User: The site on this target, an ImmA/IrrE family metallo-endopeptidase from an Acidobacteriota bacterium, mixes greasy and charged side chains across helices and a connecting loop. How does a nanobody cover the greasy ones without burying unpartnered charges?

Target: MKHFSLSRIREVFPEFNKRPITENDFWRACKRFRIIVKQLPLSVDGYCERRRGRYYILINSRLTGYKWLHTALHEFCHFLFDAPDQNENYVFYRRPYDRDSIRDGMKRTVEARERFADAFALIAMLPMPELERLAHEDLTENHELLRLCQERIKVRADYGL

Starting nanobody: QVQLQESGGGLVQAGGSLRLTCALSERTRNALSVGWFRQPPGKEREFVASLFGRGRLPHYTDSVKGRFTISRDNAENTLYLQMNSLKTEDTAVYYCAAFAIPRSGGDELPTYWGQGTQVTVSS

Folding the sequences together gives this model.
């Protein structure tokens, strides 16, 4: 699945791939959609679930900075594209998946959804204008931002965004 | 009609070396990033190495770190991949790519790809 529905995404984030989507934009979107965000110690970066008609995004409380925002946007992508029908109980673990619980077709779909959510988060954090701006900066001493830019180039190769 | 042209592929024994060359075009001189991808037999195309931004900061996939070196010659507008200590799993068609800045207001733009050059590493 190497295609984004920009119209669907821009109903929520009108400036997607035009300006960076911020933590404030994430909180605003969660309030609009009545998503409960919890931050607590986890063995994974984050996950999402639906319980008793409420949608939850859980983020590991040890995460900060870019990793926090990437995780938050990754899980929000699952809400937009991967959430089941309303009123179903649902847990979507980011990683790892128990191999014994995954059928071949289900495993392929989960892996594709995870790649898509990672790409969504990177495009949201590093839209093309920001990537162009950063290409003119000296990032030698900013290893984390450089790594994100390098991963963002791979996303552009895969999705054309 | 932007065409990137790769050369330097061939058959080589494991442990050997090859140097791939990609002639970049004037349209790709100011690309955000340039790099190399490869497609192993029966697999999807995968990332190998890239140079990012004005500083030409290199990035490598884990399996080639320490063995492959990406570089660019501005005067010749040429991208290189020096491949040392080659392994049979490096067998693939290698593609050079350039990631240009959009010229219009569109969100999607083509990545410019070369035709590919075959690298075959025998045991």

Reply: That depends on which side chain goes where. Nothing here has been made or tested; structures and binding effects alike are predictions. Numbering runs sequentially along each chain, without an antibody scheme. Each mutant is built on and compared with the reference, the best design so far.

User: Can you tell me whether F52L damages the interface?

Reply: Yes, predicted binding suffers badly. The binder's Phe52, in CDR2, rests against target Leu131, Leu134, Ala135, Cys149 and Ile153. With leucine, no reliable complex emerges. It is still greasy, but presumably too small to cover that patch.

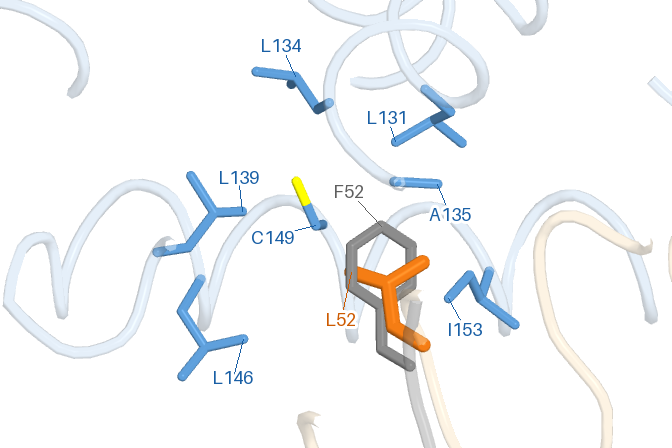
F52L beside target Leu131, Ala135 and Ile153, with the old side chain gray, the new one orange and target residues blue. Only one of the repeated predictions is pictured each time, with dashes for its possible hydrogen bonds; the text follows the consensus of the predictions, so the two can differ.

User: Verdict on G55R?

Reply: Beneficial, by prediction. The binder's Gly55, in CDR2, has no consistent contact with the target. Arginine reaches Asp138 in the target's loop, lying against it and forming a salt bridge. That added charge pair probably explains the gain, and this mutant becomes the reference.

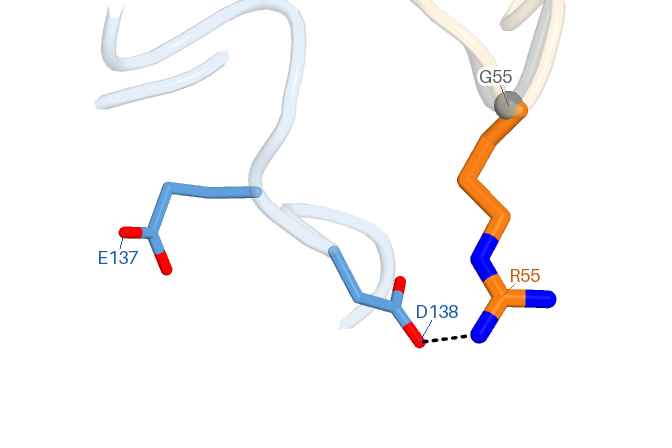
G55R with target Glu137 and Asp138.

User: Can I order F99W without worrying about losing binding?

Reply: No, binding is expected to drop. The binder's Phe99, in CDR3, meets target Ile153, Arg156 and Ala157. Tryptophan adds a hydrogen bond to the Ile153 backbone but loses Ala157, while binder Leu109 comes away from target Met128 and Arg156. The larger ring seems to disturb the surrounding fit.

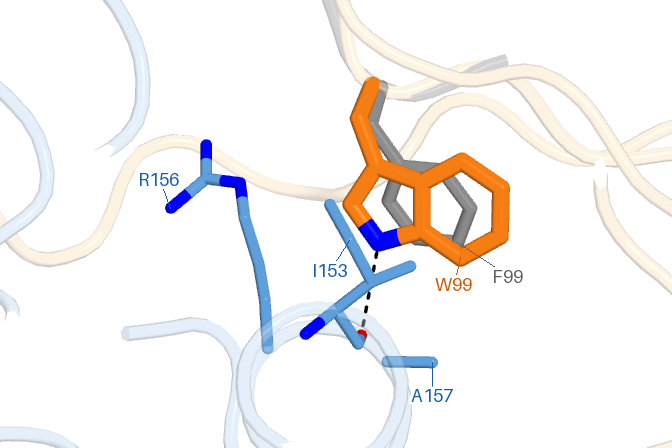
F99W with target Ile153, Arg156 and Ala157.

User: Summarise the binding consequence of P58L/P110G.

Reply: Greatly reduced predicted binding, with no dependable pose. The binder's Pro58, in CDR2, only grazes target Gln150, as Pro110, in CDR3, does target Arg156. Such faint contacts don't explain the loss. Proline restricts the backbone, so loop shape may matter, but neither swap can be singled out.

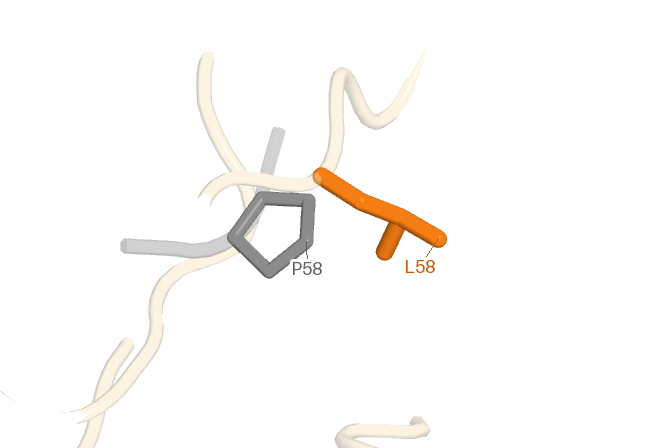
P58L, with no target residue close enough to draw.

User: How does binding shift, if at all, with F52I?

Reply: It shifts sharply downward in the prediction. The complex becomes uncertain, as it does with leucine. Both aliphatic replacements lack the broad, flat ring that seems necessary to span the target's patch from Leu131 to Ile153.

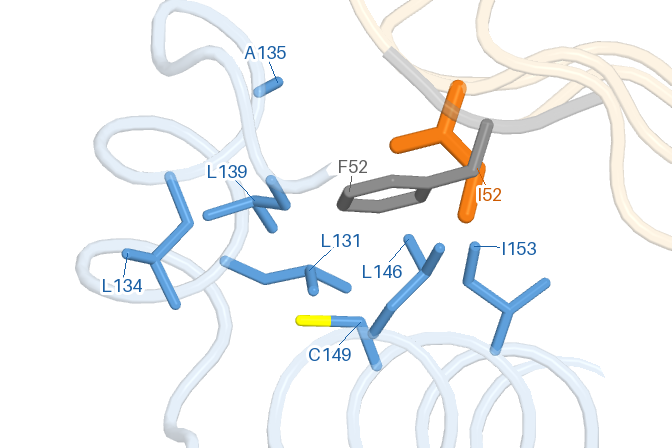
F52I with target Leu131, Leu134, Ala135, Cys149 and Ile153.

User: Does S33Y damage the interface?

Reply: Yes, modelled binding suffers. The binder's Ser33, in CDR1, touches target Ile153. Tyrosine keeps that contact, reaches target Leu131 and Ala135, and hydrogen bonds to the backbone of Leu131 and Glu132. Binder Arg54 also gains a hydrogen bond to target His136, while binder Leu109 leaves target Met128. These mostly added contacts don't explain the decline, though the ring may crowd a tight spot.

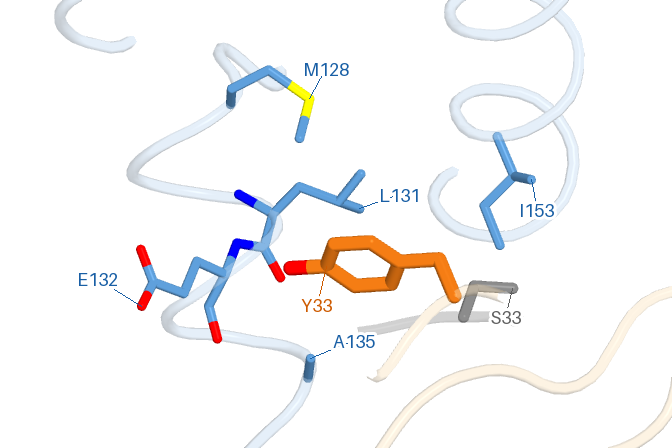
S33Y with target Leu131, Glu132, Ala135 and Ile153.

User: Your verdict on P58Y?

Reply: Detrimental, as computed. Where the binder's proline only brushes target Gln150, tyrosine hydrogen bonds to it through its own backbone, which doesn't account for a loss. Both mutants that remove Pro58 fare worse, so its rigidity may help shape CDR2.

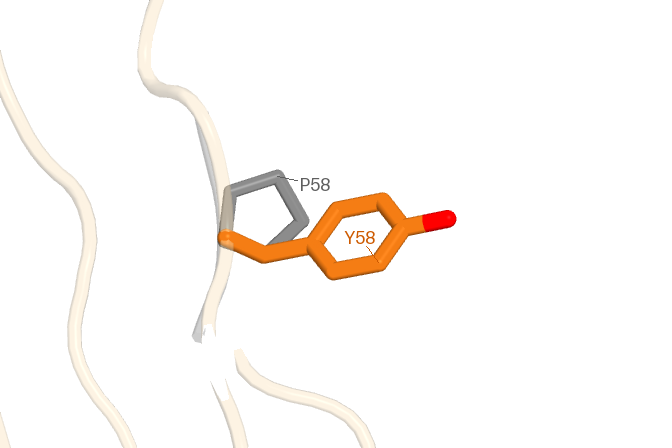
P58Y, with no target residue near enough to show.

User: Can I order D107Y/P110L without losing binding?

Reply: Yes, predicted binding holds about steady. The binder's Asp107, in CDR3, gives up a salt bridge with target Arg10, and tyrosine merely skims target Asn17. Leucine at binder position 110 stays as marginal to target Arg156 as proline is. The salt bridge looks dispensable, unless the swaps offset each other. The reference stays.

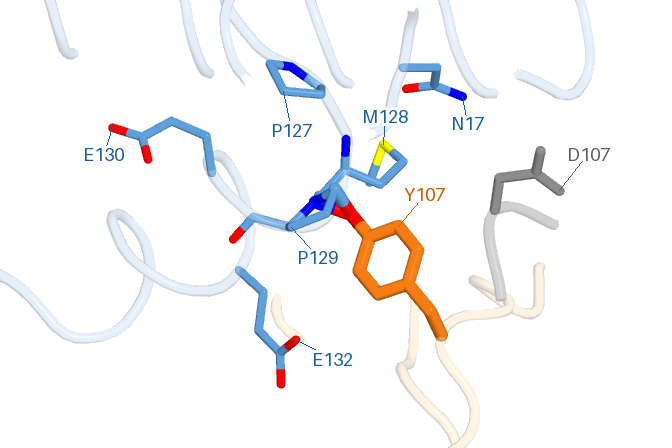
D107Y near target Asn17, Met128 and Pro129, with the old binder laid onto the new pose.

User: Sum up the effect of P110Q on binding.

Reply: Essentially unaltered predicted binding. Glutamine, like the binder's proline, makes only glancing contact with target Arg156. This position seems too peripheral for the change to matter, and the swap isn't kept.

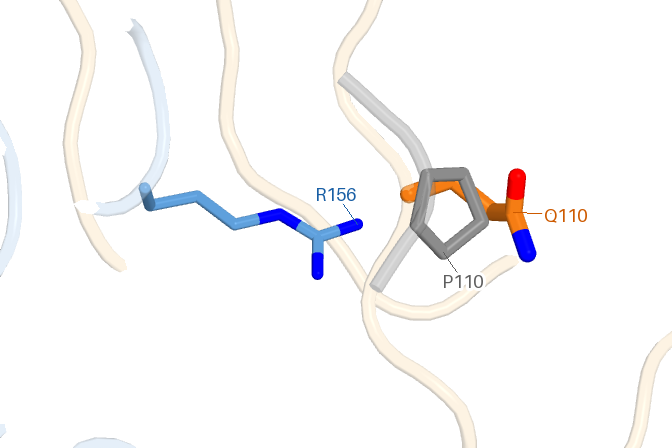
P110Q with target Arg156.

User: Which way does binding shift, if any, with F52W/L57D?

Reply: Far downward, by prediction, leaving no trustworthy pose. Tryptophan may be too large for the hydrophobic patch under the binder's Phe52. Aspartate puts a charge where binder Leu57, also in CDR2, meets target Leu139 and Leu146. Either swap, or both, could be responsible.

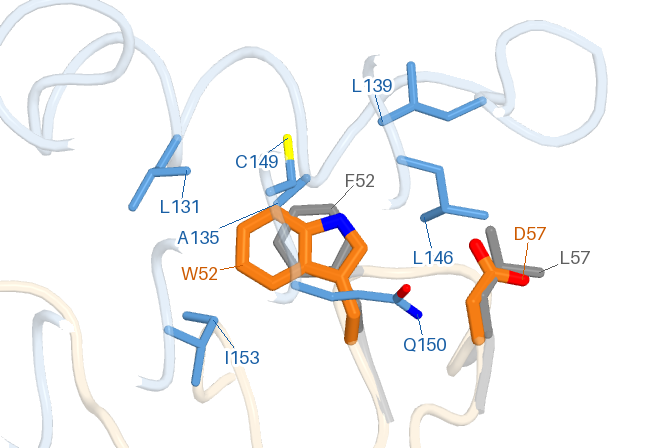
F52W/L57D with target Leu131, Leu139, Leu146 and Ile153.

User: Would F52I/D107Q harm the interface?

Reply: Yes, predicted binding suffers severely, and the binder has no convincing placement. Glutamine removes the charge that pairs with target Arg10, but F52I alone already causes a similar loss, so this mutant says little about binder position 107.

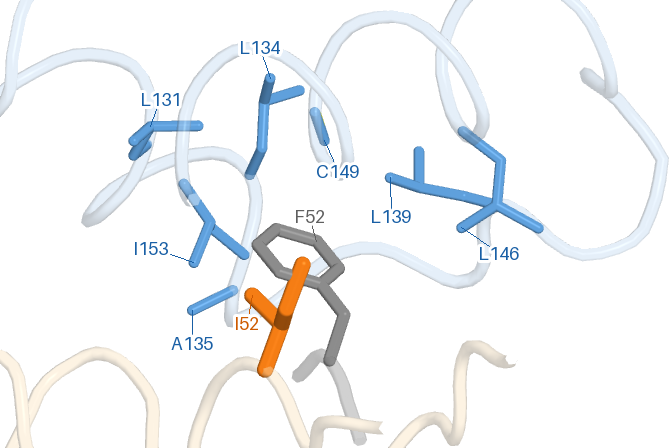
F52I with target Leu131, Ala135, Cys149 and Ile153.

User: Verdict on F99R?

Reply: Strongly detrimental in the prediction, with no settled complex. The swap replaces a binder ring lying against target Ile153 and Ala157 with a positive charge, right beside target Arg156. Burying that charge near a like one is probably costly.

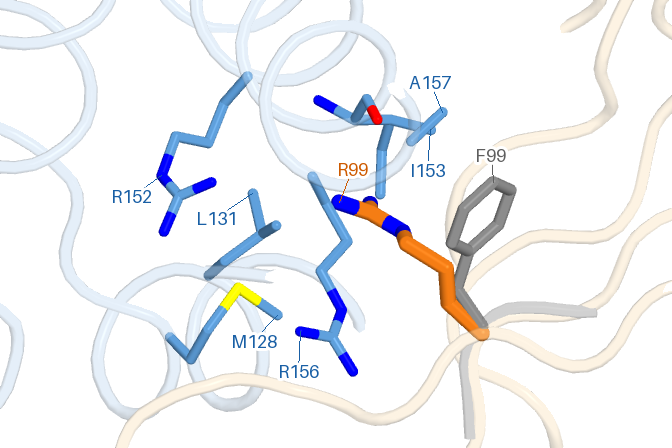
F99R laid onto the earlier design's pose, with target Ile153, Arg156 and Ala157.

User: Is L57T/D107T safe to order?

Reply: No, binding is expected to drop steeply. Threonine at binder position 57 keeps target Leu146 but no longer reaches Leu139. Threonine at 107 loses the salt bridge to target Arg10 and finds no stable partner. Since D107Y/P110L tolerates losing that bridge, the shorter side chain at 57 is the likelier cause, though it isn't isolated.

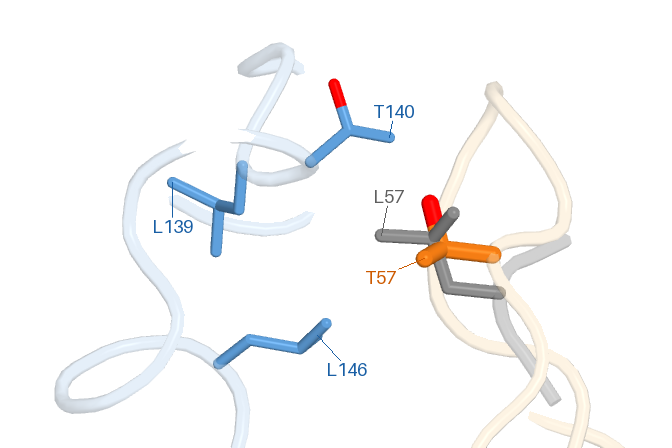
L57T with target Leu139, Thr140 and Leu146.

User: Summarise what S33A does to binding.

Reply: Enhanced predicted binding, so this mutant becomes the reference. Alanine touches target Ile153 just as the binder's serine does, and binder Leu109 loses its contact with target Met128, so the contacts don't explain the gain. Plausibly, alanine avoids burying a hydroxyl against a greasy side chain while adding none of tyrosine's bulk.

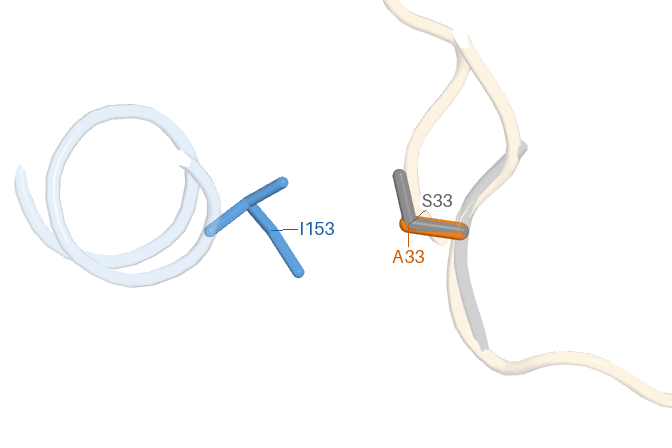
S33A with target Ile153.

User: Does binding shift with P110D?

Reply: Predicted binding hardly moves. Aspartate turns the binder's faint contact with target Arg156 into a salt bridge, but binder Leu109 loses its backbone hydrogen bond to that same arginine. The two changes may cancel, and the reference stays.

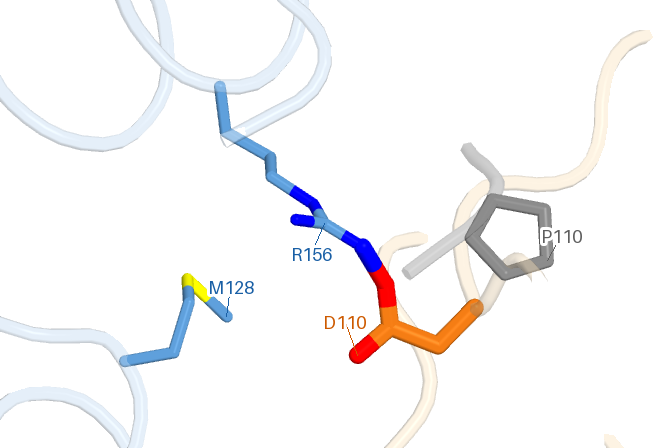
P110D with target Met128 and Arg156.

User: Can you tell me whether F99A damages the interface?

Reply: Yes, computed binding suffers. Alanine loses the ring's contacts with target Ile153 and Ala157 and scarcely reaches Arg156. Binder Leu32 also slips off target Leu131. With smaller, larger and charged replacements all faring worse, phenylalanine appears to match this spot in both size and character.

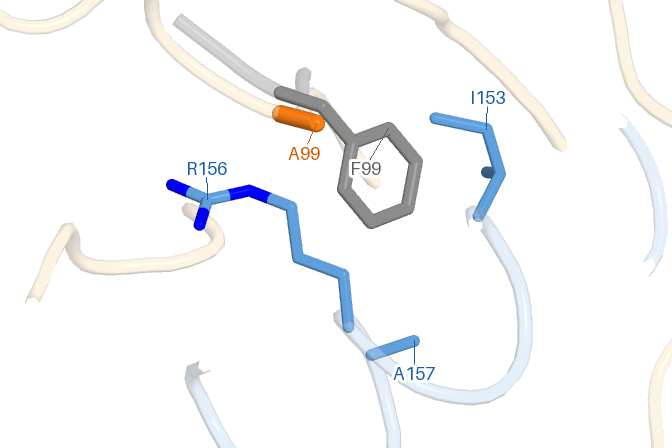
F99A with target Ile153, Arg156 and Ala157.

User: And the verdict on L57Y/L109F?

Reply: Beneficial, as predicted, making it the new reference. Tyrosine at binder position 57 retains leucine's contacts with target Leu139 and Leu146 and adds Thr140. It also hydrogen bonds to target Asp138 and Thr140, and to the backbone of Leu139 and Thr140. A ring with a polar tip plausibly suits this partly greasy, partly polar loop.

In CDR3, the binder's Phe109 keeps the backbone hydrogen bond to target Arg156 and now lies across Met128, Pro129 and Glu132. Binder His59 loses its hydrogen bond to target Gln150. Both swaps add contacts, and the credit can't be divided between them.

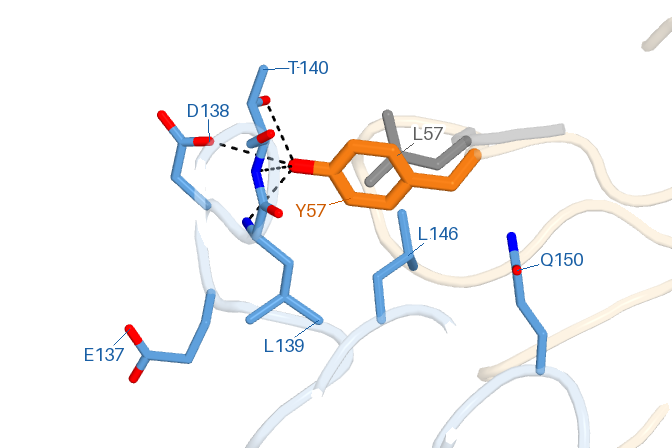
L57Y with target Asp138, Leu139, Thr140 and Leu146.

User: Which design is best overall?

Reply: The one carrying S33A/G55R/L57Y/L109F. Its predicted binding is far better than the starting nanobody's, and its interface is modelled with confidence.

Final nanobody: QVQLQESGGGLVQAGGSLRLTCALSERTRNALAVGWFRQPPGKEREFVASLFGRRRYPHYTDSVKGRFTISRDNAENTLYLQMNSLKTEDTAVYYCAAFAIPRSGGDEFPTYWGQGTQVTVSS

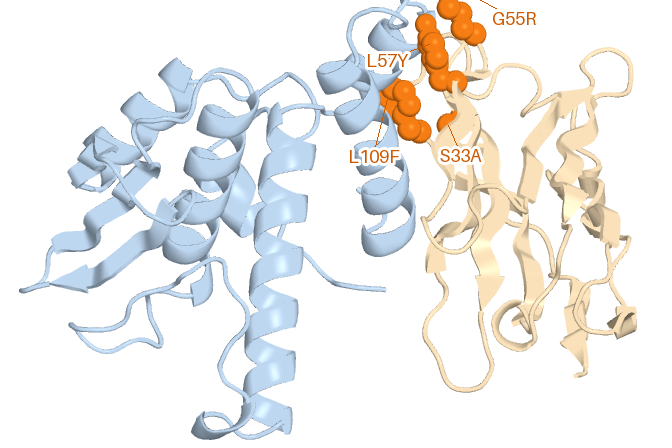
The whole final complex, with the target pale blue, the binder pale orange and side chains that differ from the start as orange spheres.

User: So what does this target want from a binder?

Reply: The predictions favor phenylalanine at binder positions 52 and 99, covering the target's nonpolar helical surface around Leu131, Ile153 and Ala157. They favor a small, nonpolar alanine at 33 against target Ile153, and keeping proline at 58, probably for loop shape. Binder framework residues Phe37, Phe47 and Trp113 also contact the target, though no swap probes them.

Around that core, the predictions favor arginine at binder position 55 to pair with target Asp138. They also favor, as a pair, tyrosine at 57 against the target's loop and phenylalanine at 109 over target Met128 and Pro129. Binder position 110 accepts several side chains, and the salt bridge from 107 seems optional.

They argue against aliphatic replacements at 52, resizing or charging 99, and bulk at 33. Short polar side chains at 57 and tryptophan at 52 are suspect too, though seen only alongside other swaps. An extra hydrogen bond or salt bridge is not enough by itself: the favored designs add contacts while preserving the hydrophobic fit.